A histidine on a β-strand, with leucines and polar side chains nearby, marks the site addressed by this 71-residue minibinder. The target is a HupH hydrogenase expression protein C-terminal domain-containing protein from Pseudomonadota. All structures and binding outcomes here come from computation, not measurement.

Target sequence: MNGNAAPLLHEIAALLDSLARTGEGGSVQLNGLPLLPGDYEALQEALGEGELSAELQALGLTQIRETALHGVWWVTHRNSAHEVMTESIEVTRCPALLQTPAEDVSEAAQRLRERLQAN

Starting binder: MTRRMRLALHILKGFAQNPKEREKLRKSLEEGEEVEFEDENAKELAKFIKELLKESDDEEFKEAIKEILSQ

Structure prediction before any mutation:
């Protein structure tokens, strides 16, 4: 394993240990690091691919995929020109971006009731 | 805090990794200064966050922005 992949994997391992022990993980930001294509390939191979992925379409496209290591998620946000704006490894049982905020749920419930009354 | 606000914060954390961009974002978003962004994506993000701030008075969102940019 070459370059910066090994230190990143050690950081991810520490976060995964913390997630398992306490329920709290963390985030590793990739877009500020001097990563070579070989580093990305090594990291992708080590983390693998899991069974769950999601996309969020707002201010471009966010791709969220769980790796083969449960609780380790690869998150990439691209702008409308398809350029990577941010990229991170999220260590968590469920990425916050996937959770519907309570405020959004309340607004949706009100909106549906209003639609039903407009008939 | 809405999902759009959570997304904006997620992207902001990424840009905050660069001290120069972090300071430019802080001046633009917290001090209201006219800032020359070298990164068009940072400019686009700043515009998006300003729109979210105008749409609601969400103190949790404002505090999160301040925390991210104060590193």
């Amino acid at each position: 394993m070459n370059g910066n992949a090994a230190p990143l994997l050690h950081e991810i391992a520490a976060l995964l240990d913390s997630l398992a022990r306490t329920g709290e993980g963390g985030s590793v930001q990739l877009n500020g690091l001097p990563l070579l294509p070989g580093d990305y390939e090594a990291l992708q191979e080590a983390l693998g691919e899991g069974e769950l992925s999601a996309e969020l379409q707002a201010l471009g496209l966010t791709q969220i995929r769980e790796t083969a290591l449960h609780g380790v998620w690869w998150v990439t946000h691209r702008n409308s020109a398809h350029e990577v704006m941010t990229e991170s490894i999220e260590v968590t049982r469920c990425p916050a971006l996937l959770q519907t905020p309570a405020e959004d749920v309340s607004e949706a419930a009100q909106r549906l009731r209003e639609r039903l009354q407009a008939n | 805090m809405t999902r759009r606000m959570r997304l904006a914060l997620h992207i902001l954390k990424g840009f905050a990794q660069n001290p120069k961009e972090r300071e430019k974002l802080r001046k633009s978003l917290e001090e209201g200064e006219e800032v020359e962004f070298e990164d068009e994506n940072a400019k686009e993000l700043a515009k998006f966050i300003k729109e979210l701030l105008k749409e609601s008075d969400d103190e949790e969102f404002k505090e999160a922005i301040k925390e991210i940019l104060s590193q």

The binder's first helix lies across that histidine, target H77, while its third helix reaches target L59, N79 and M85. Each mutant is made from the running best and compared with it.

## Mutant 1: R6->L

Binder R6, in helix 1, rests against target P101. Leucine is predicted to improve binding, and the mutation is carried forward. L6 only grazes target A96, L97 and P101, but a nonpolar side chain may suit this hydrophobic patch better than a charged one.

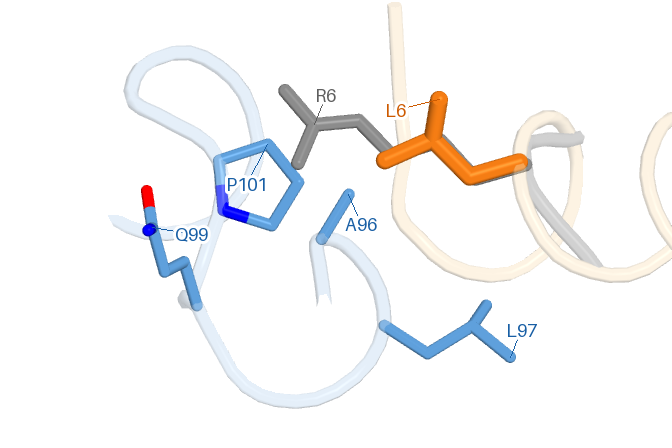
R6->L beside target A96, L97, Q99 and P101, with the old side chain gray, the new one orange and target residues blue. In every panel, a dashed line is a polar contact in that particular model; some don't hold up in repeat predictions, and the text doesn't count them.

## Mutant 2: N41->E

In helix 3, binder N41 hydrogen-bonds to target N79 and lies against M85. Glutamate is predicted to weaken binding greatly, so N41 stays. E41 still touches N79 but loses the hydrogen bond and the M85 contact, suggesting a poor fit for a longer, charged side chain.

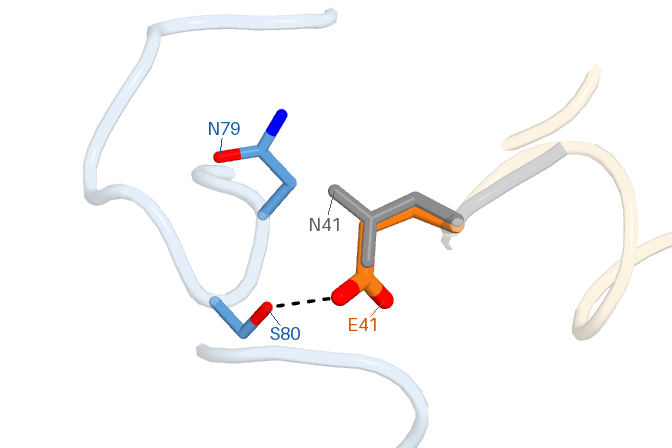
N41->E near target N79 and S80, with the old binder overlaid on the new pose.

## Mutant 3: L7->R

Binder L7, in helix 1, sits among target L56, A58 and L97. By the model, the arginine mutant is less likely to bind, and it is dropped. R7 hydrogen-bonds to target T62 and the backbone of A58 and G60, but leaves L56 and L97. These bonds may not repay the cost of placing a bulky guanidinium group here.

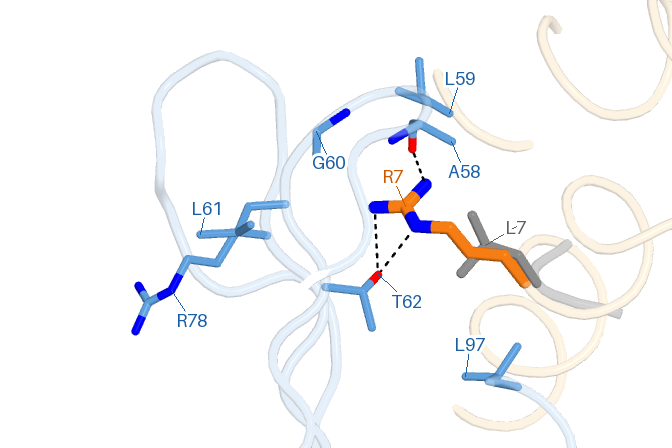
L7->R with target A58, G60, T62 and L97.

## Mutant 4: G14->N

Binder G14, in helix 1, makes only glancing contact with target Q29, N31 and T86. Asparagine is predicted to be deleterious and is not kept. It hydrogen-bonds to Q29 and T86, yet binder R3, L7 and H10 lose contact with target L56, L97 and V75, respectively. The added bulk may shift the helix.

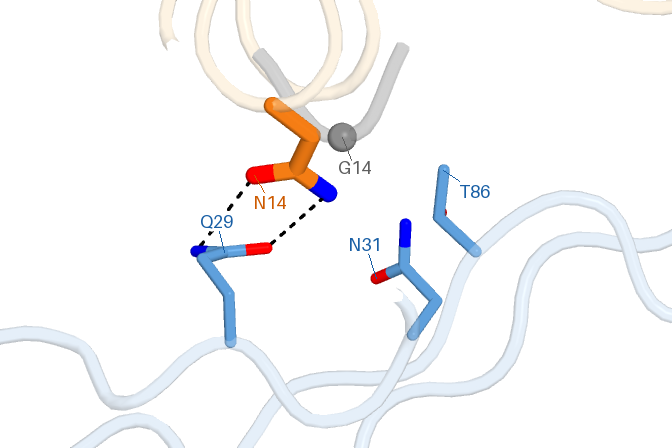
G14->N with target Q29, N31 and T86.

## Mutant 5: T2->S

Binder T2, in the N-terminal loop, leans on target E103. The mutation is predicted to be neutral, leaving the running best unchanged. S2 just brushes target P101, E103 and D104, so the threonine methyl group seems to add little.

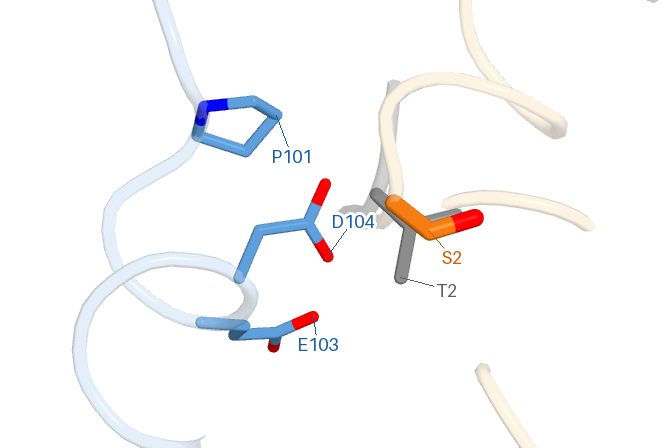
T2->S with target P101, E103 and D104.

## Mutant 6: Q17->K

Binder Q17, in helix 1, contacts target Q29 and G32. Lysine leaves predicted binding about the same and is not adopted. K17 keeps the Q29 contact, which either long side chain can probably supply.

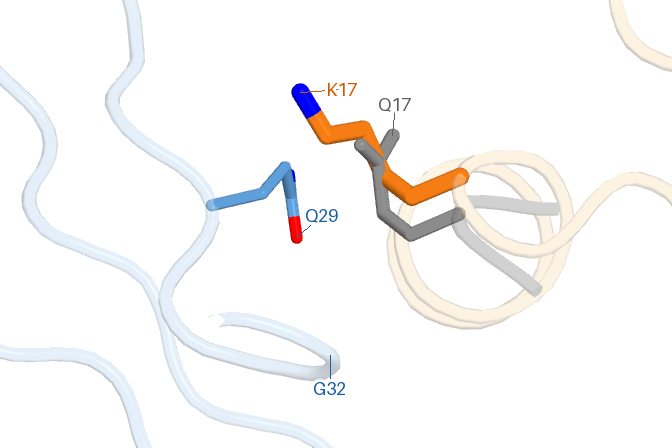
Q17->K with target Q29 and G32.

## Mutant 7: H10->Y

Binder H10, in helix 1, touches target V75 and L97 and hydrogen-bonds to H77 and E90. The model finds the tyrosine mutant about as likely to bind, so H10 remains. Y10 lies against target V75, H77, T86 and L97, and hydrogen-bonds to S88 and the V75 backbone. One polar ring can apparently stand in for another.

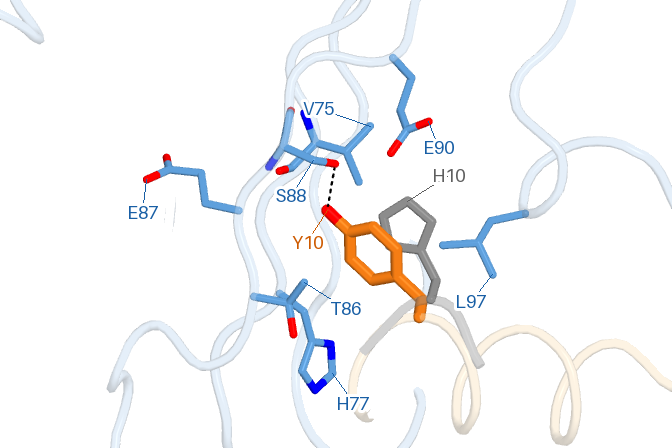
H10->Y with target V75, H77, T86, S88, E90 and L97.

## Mutant 8: G14->S

Serine replaces binder G14, which skims target Q29, N31 and T86. The predicted effect is neutral, and glycine stays. S14 hydrogen-bonds to Q29 and N31 and touches T86, while binder L7 loses target L97. Serine is probably easier to accommodate than asparagine, though its bonds bring no net gain.

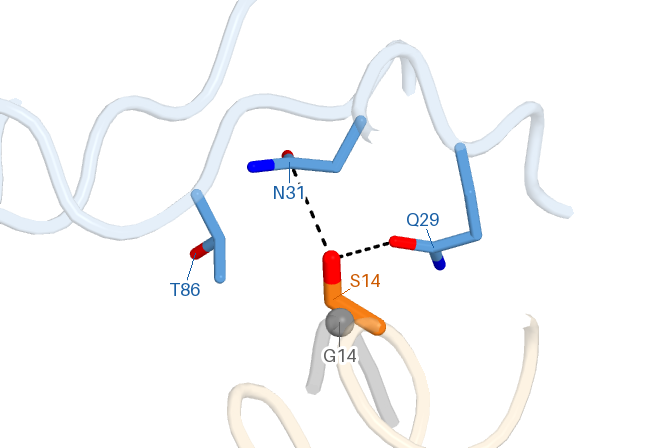
G14->S with target Q29, N31 and T86.

## Mutant 9: I11->G

Binder I11, in helix 1, presses against target H77. Glycine is predicted to impair binding severely and is discarded. G11 hardly reaches target H77 and T86, and binder L7 loses target L56. Removing the side chain likely leaves a gap and may also destabilize the helix.

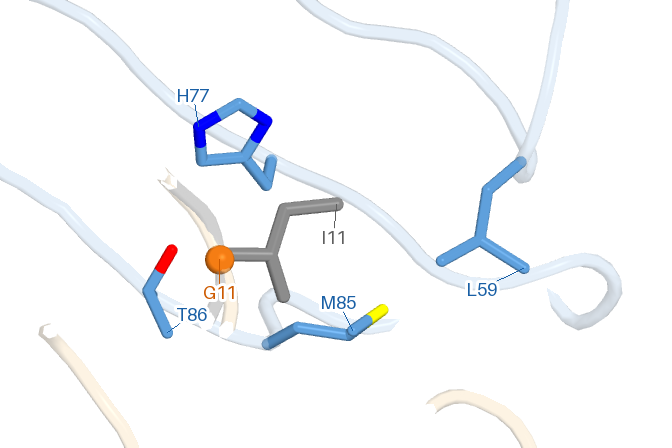
I11->G with target L59, H77, M85 and T86.

## Mutant 10: I11->Y

The same binder isoleucine, resting on target H77, becomes tyrosine. This mutant is far less likely to bind, by the model, so I11 is retained. Y11 contacts target L59, H77 and M85 and hydrogen-bonds to the R78 backbone, but binder H10 loses its contact with target V75 and its bond to E90. The ring may be too large to fit without disturbing its neighbors.

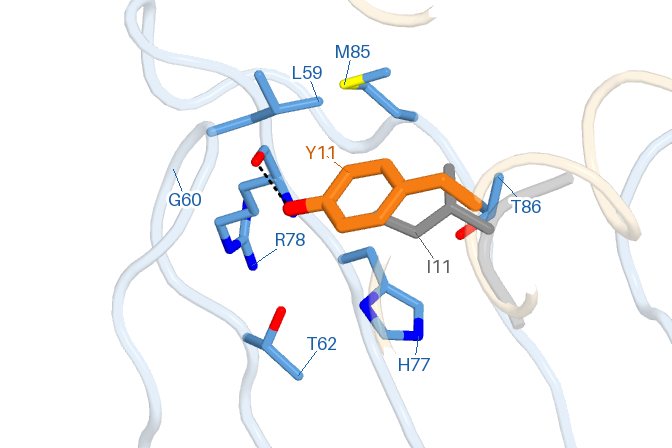
I11->Y with target L59, H77, R78 and M85.

## Mutant 11: N41->S

Binder N41, bonded to target N79 and touching M85, is shortened to serine. The mutation is predicted to weaken binding and is set aside. S41 keeps both interactions, so its own contacts do not explain the result. Losses elsewhere may contribute: binder H10 no longer bonds to target E90, and binder F15 leaves target T86.

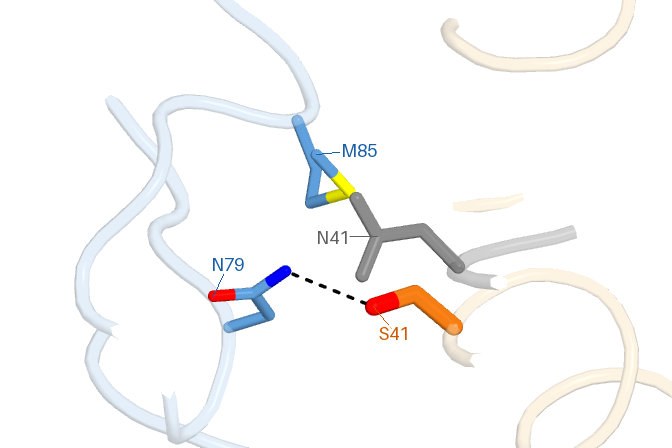
N41->S with target N79 and M85.

## Mutant 12: D58->Y

Binder D58, in a loop, sits close to the like charge of target E103. Tyrosine is predicted to impair binding, and D58 stays. Y58 removes the charge pairing and scarcely meets E103, while binder H10 loses its bond to target E90. The local contacts offer no clear explanation.

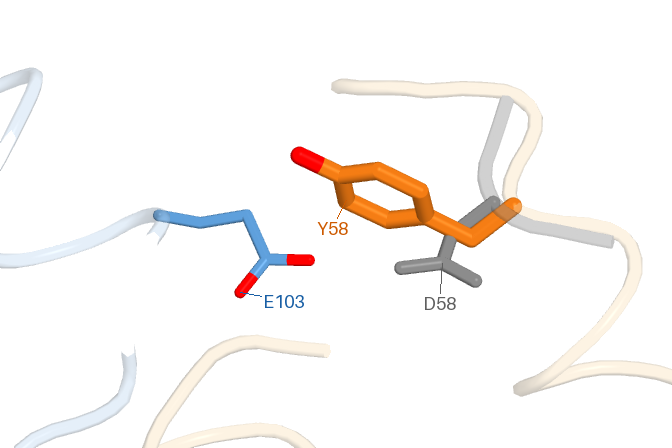
D58->Y with target E103.

## Mutant 13: L7->K

Lysine takes the place of binder L7 among target L56, A58 and L97. It is predicted to be neutral, so the running best keeps leucine. Like arginine, K7 hydrogen-bonds to target T62 and the backbone of A58 and G60. It also retains contact with L56, which may explain why it is better tolerated.

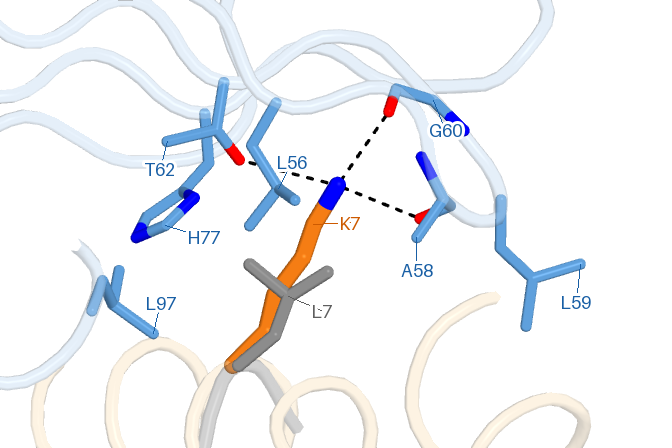
L7->K with target L56, A58, G60, T62 and L97.

## Mutant 14: E44->D

Binder E44, in helix 3, only brushes target L59. Aspartate is predicted to be beneficial and joins L6 in the running best. D44 has no persistent contact with the target, so contacts do not account for the gain. Possibly the shorter side chain keeps its charge away from the nonpolar L59.

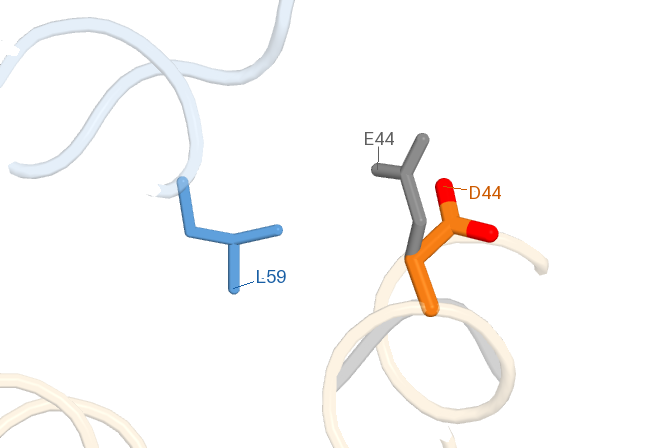
E44->D with target L59.

## Mutant 15: L7->Y

In the updated running best, binder L7 touches target L56, T62 and L97. Tyrosine is predicted to strengthen binding and is carried forward with L6 and D44. Y7 fits against target L56, A58, L59 and H77 and hydrogen-bonds to the L59 backbone. Combining broad nonpolar contact with a polar tip probably suits this spot, even though binder H10 packs less against target H77 and binder F15 leaves target M85.

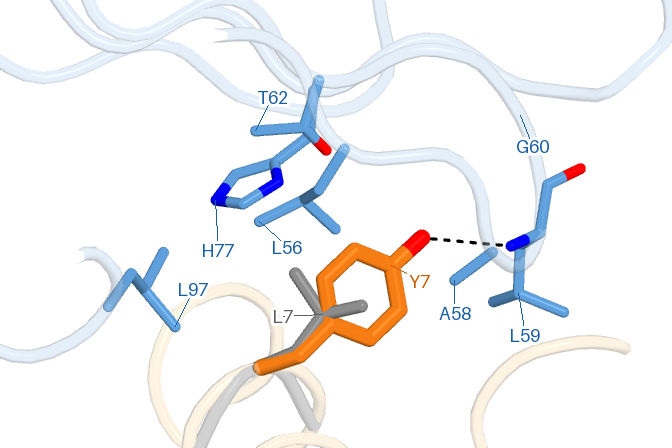
L7->Y with target L56, A58, L59, T62, H77 and L97.

## Mutant 16: N41->D

Binder N41, still engaging target N79 and M85, becomes the similarly sized aspartate. The mutation is predicted to be strongly deleterious and is not kept. D41 hydrogen-bonds to N79 but loses M85, and binder Y7 parts from target L59 and H77. Taken with the glutamate result, this suggests that negative charge is poorly tolerated here.

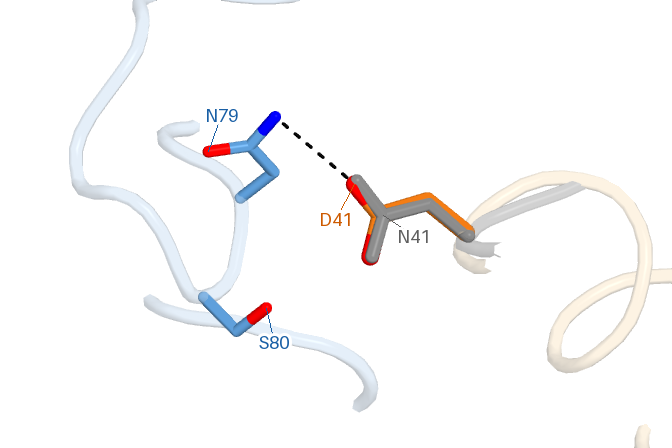
N41->D near target N79 and S80, with the old binder overlaid on the new pose.

## Mutant 17: H10->L

Binder H10 lies against target V75 and E90 and hydrogen-bonds to H77 and E90. Leucine is predicted to weaken binding sharply, and the running best stands. L10 keeps only the V75 contact, and binder Y7 trades its bond to the target L59 backbone for one to T62. Since tyrosine is tolerated at position 10, the need is probably for a ring, hydrogen bonding or both.

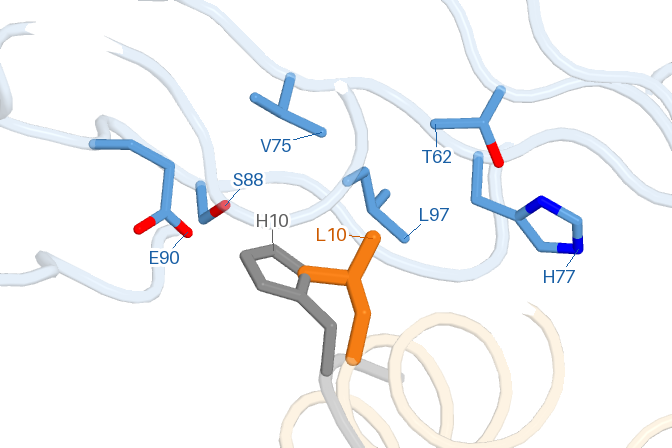
H10->L with target V75, H77, S88 and E90.

## The final design and what the target wants

The best design overall is mutant 15, which carries R6->L/L7->Y/E44->D. By the model, it is far more likely to bind than the starting design, and its interface is predicted with confidence.

Final binder: MTRRMLYALHILKGFAQNPKEREKLRKSLEEGEEVEFEDENAKDLAKFIKELLKESDDEEFKEAIKEILSQ

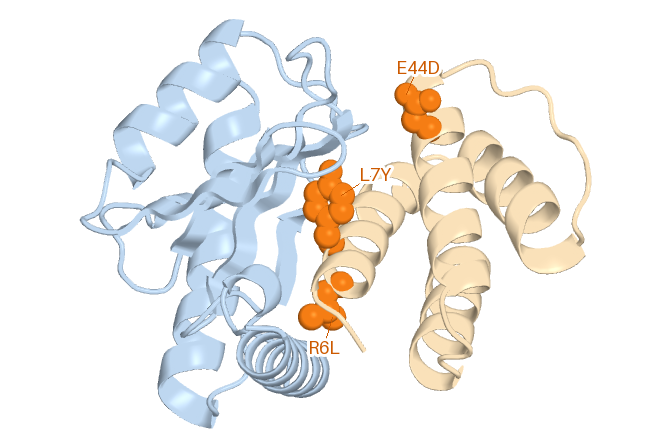
The final complex, with the target pale blue, the binder pale orange and side chains that differ from the start as orange spheres.

The predictions favor an interface carried by binder positions 7, 10 and 11 around target H77, together with position 41 at target N79 and M85. Position 7 does best with tyrosine, which covers nonpolar surface and reaches the target backbone. Position 10 suits a hydrogen-bonding ring, either histidine or tyrosine. Position 11 favors the medium-sized, hydrophobic isoleucine, and position 41 the neutral amide of asparagine. At the edges, leucine is preferred at 6, aspartate at 44, and glycine or serine at 14. Binder R3 also hydrogen-bonds to target L97, T100 and D104, though no mutant tests its importance.

The predictions disfavor an acid or serine at 41, glycine or tyrosine at 11, leucine at 10, arginine at 7, asparagine at 14 and tyrosine at 58. Several of these add hydrogen bonds while predicted binding falls, so a new contact has to be weighed against what the rest of the interface gives up.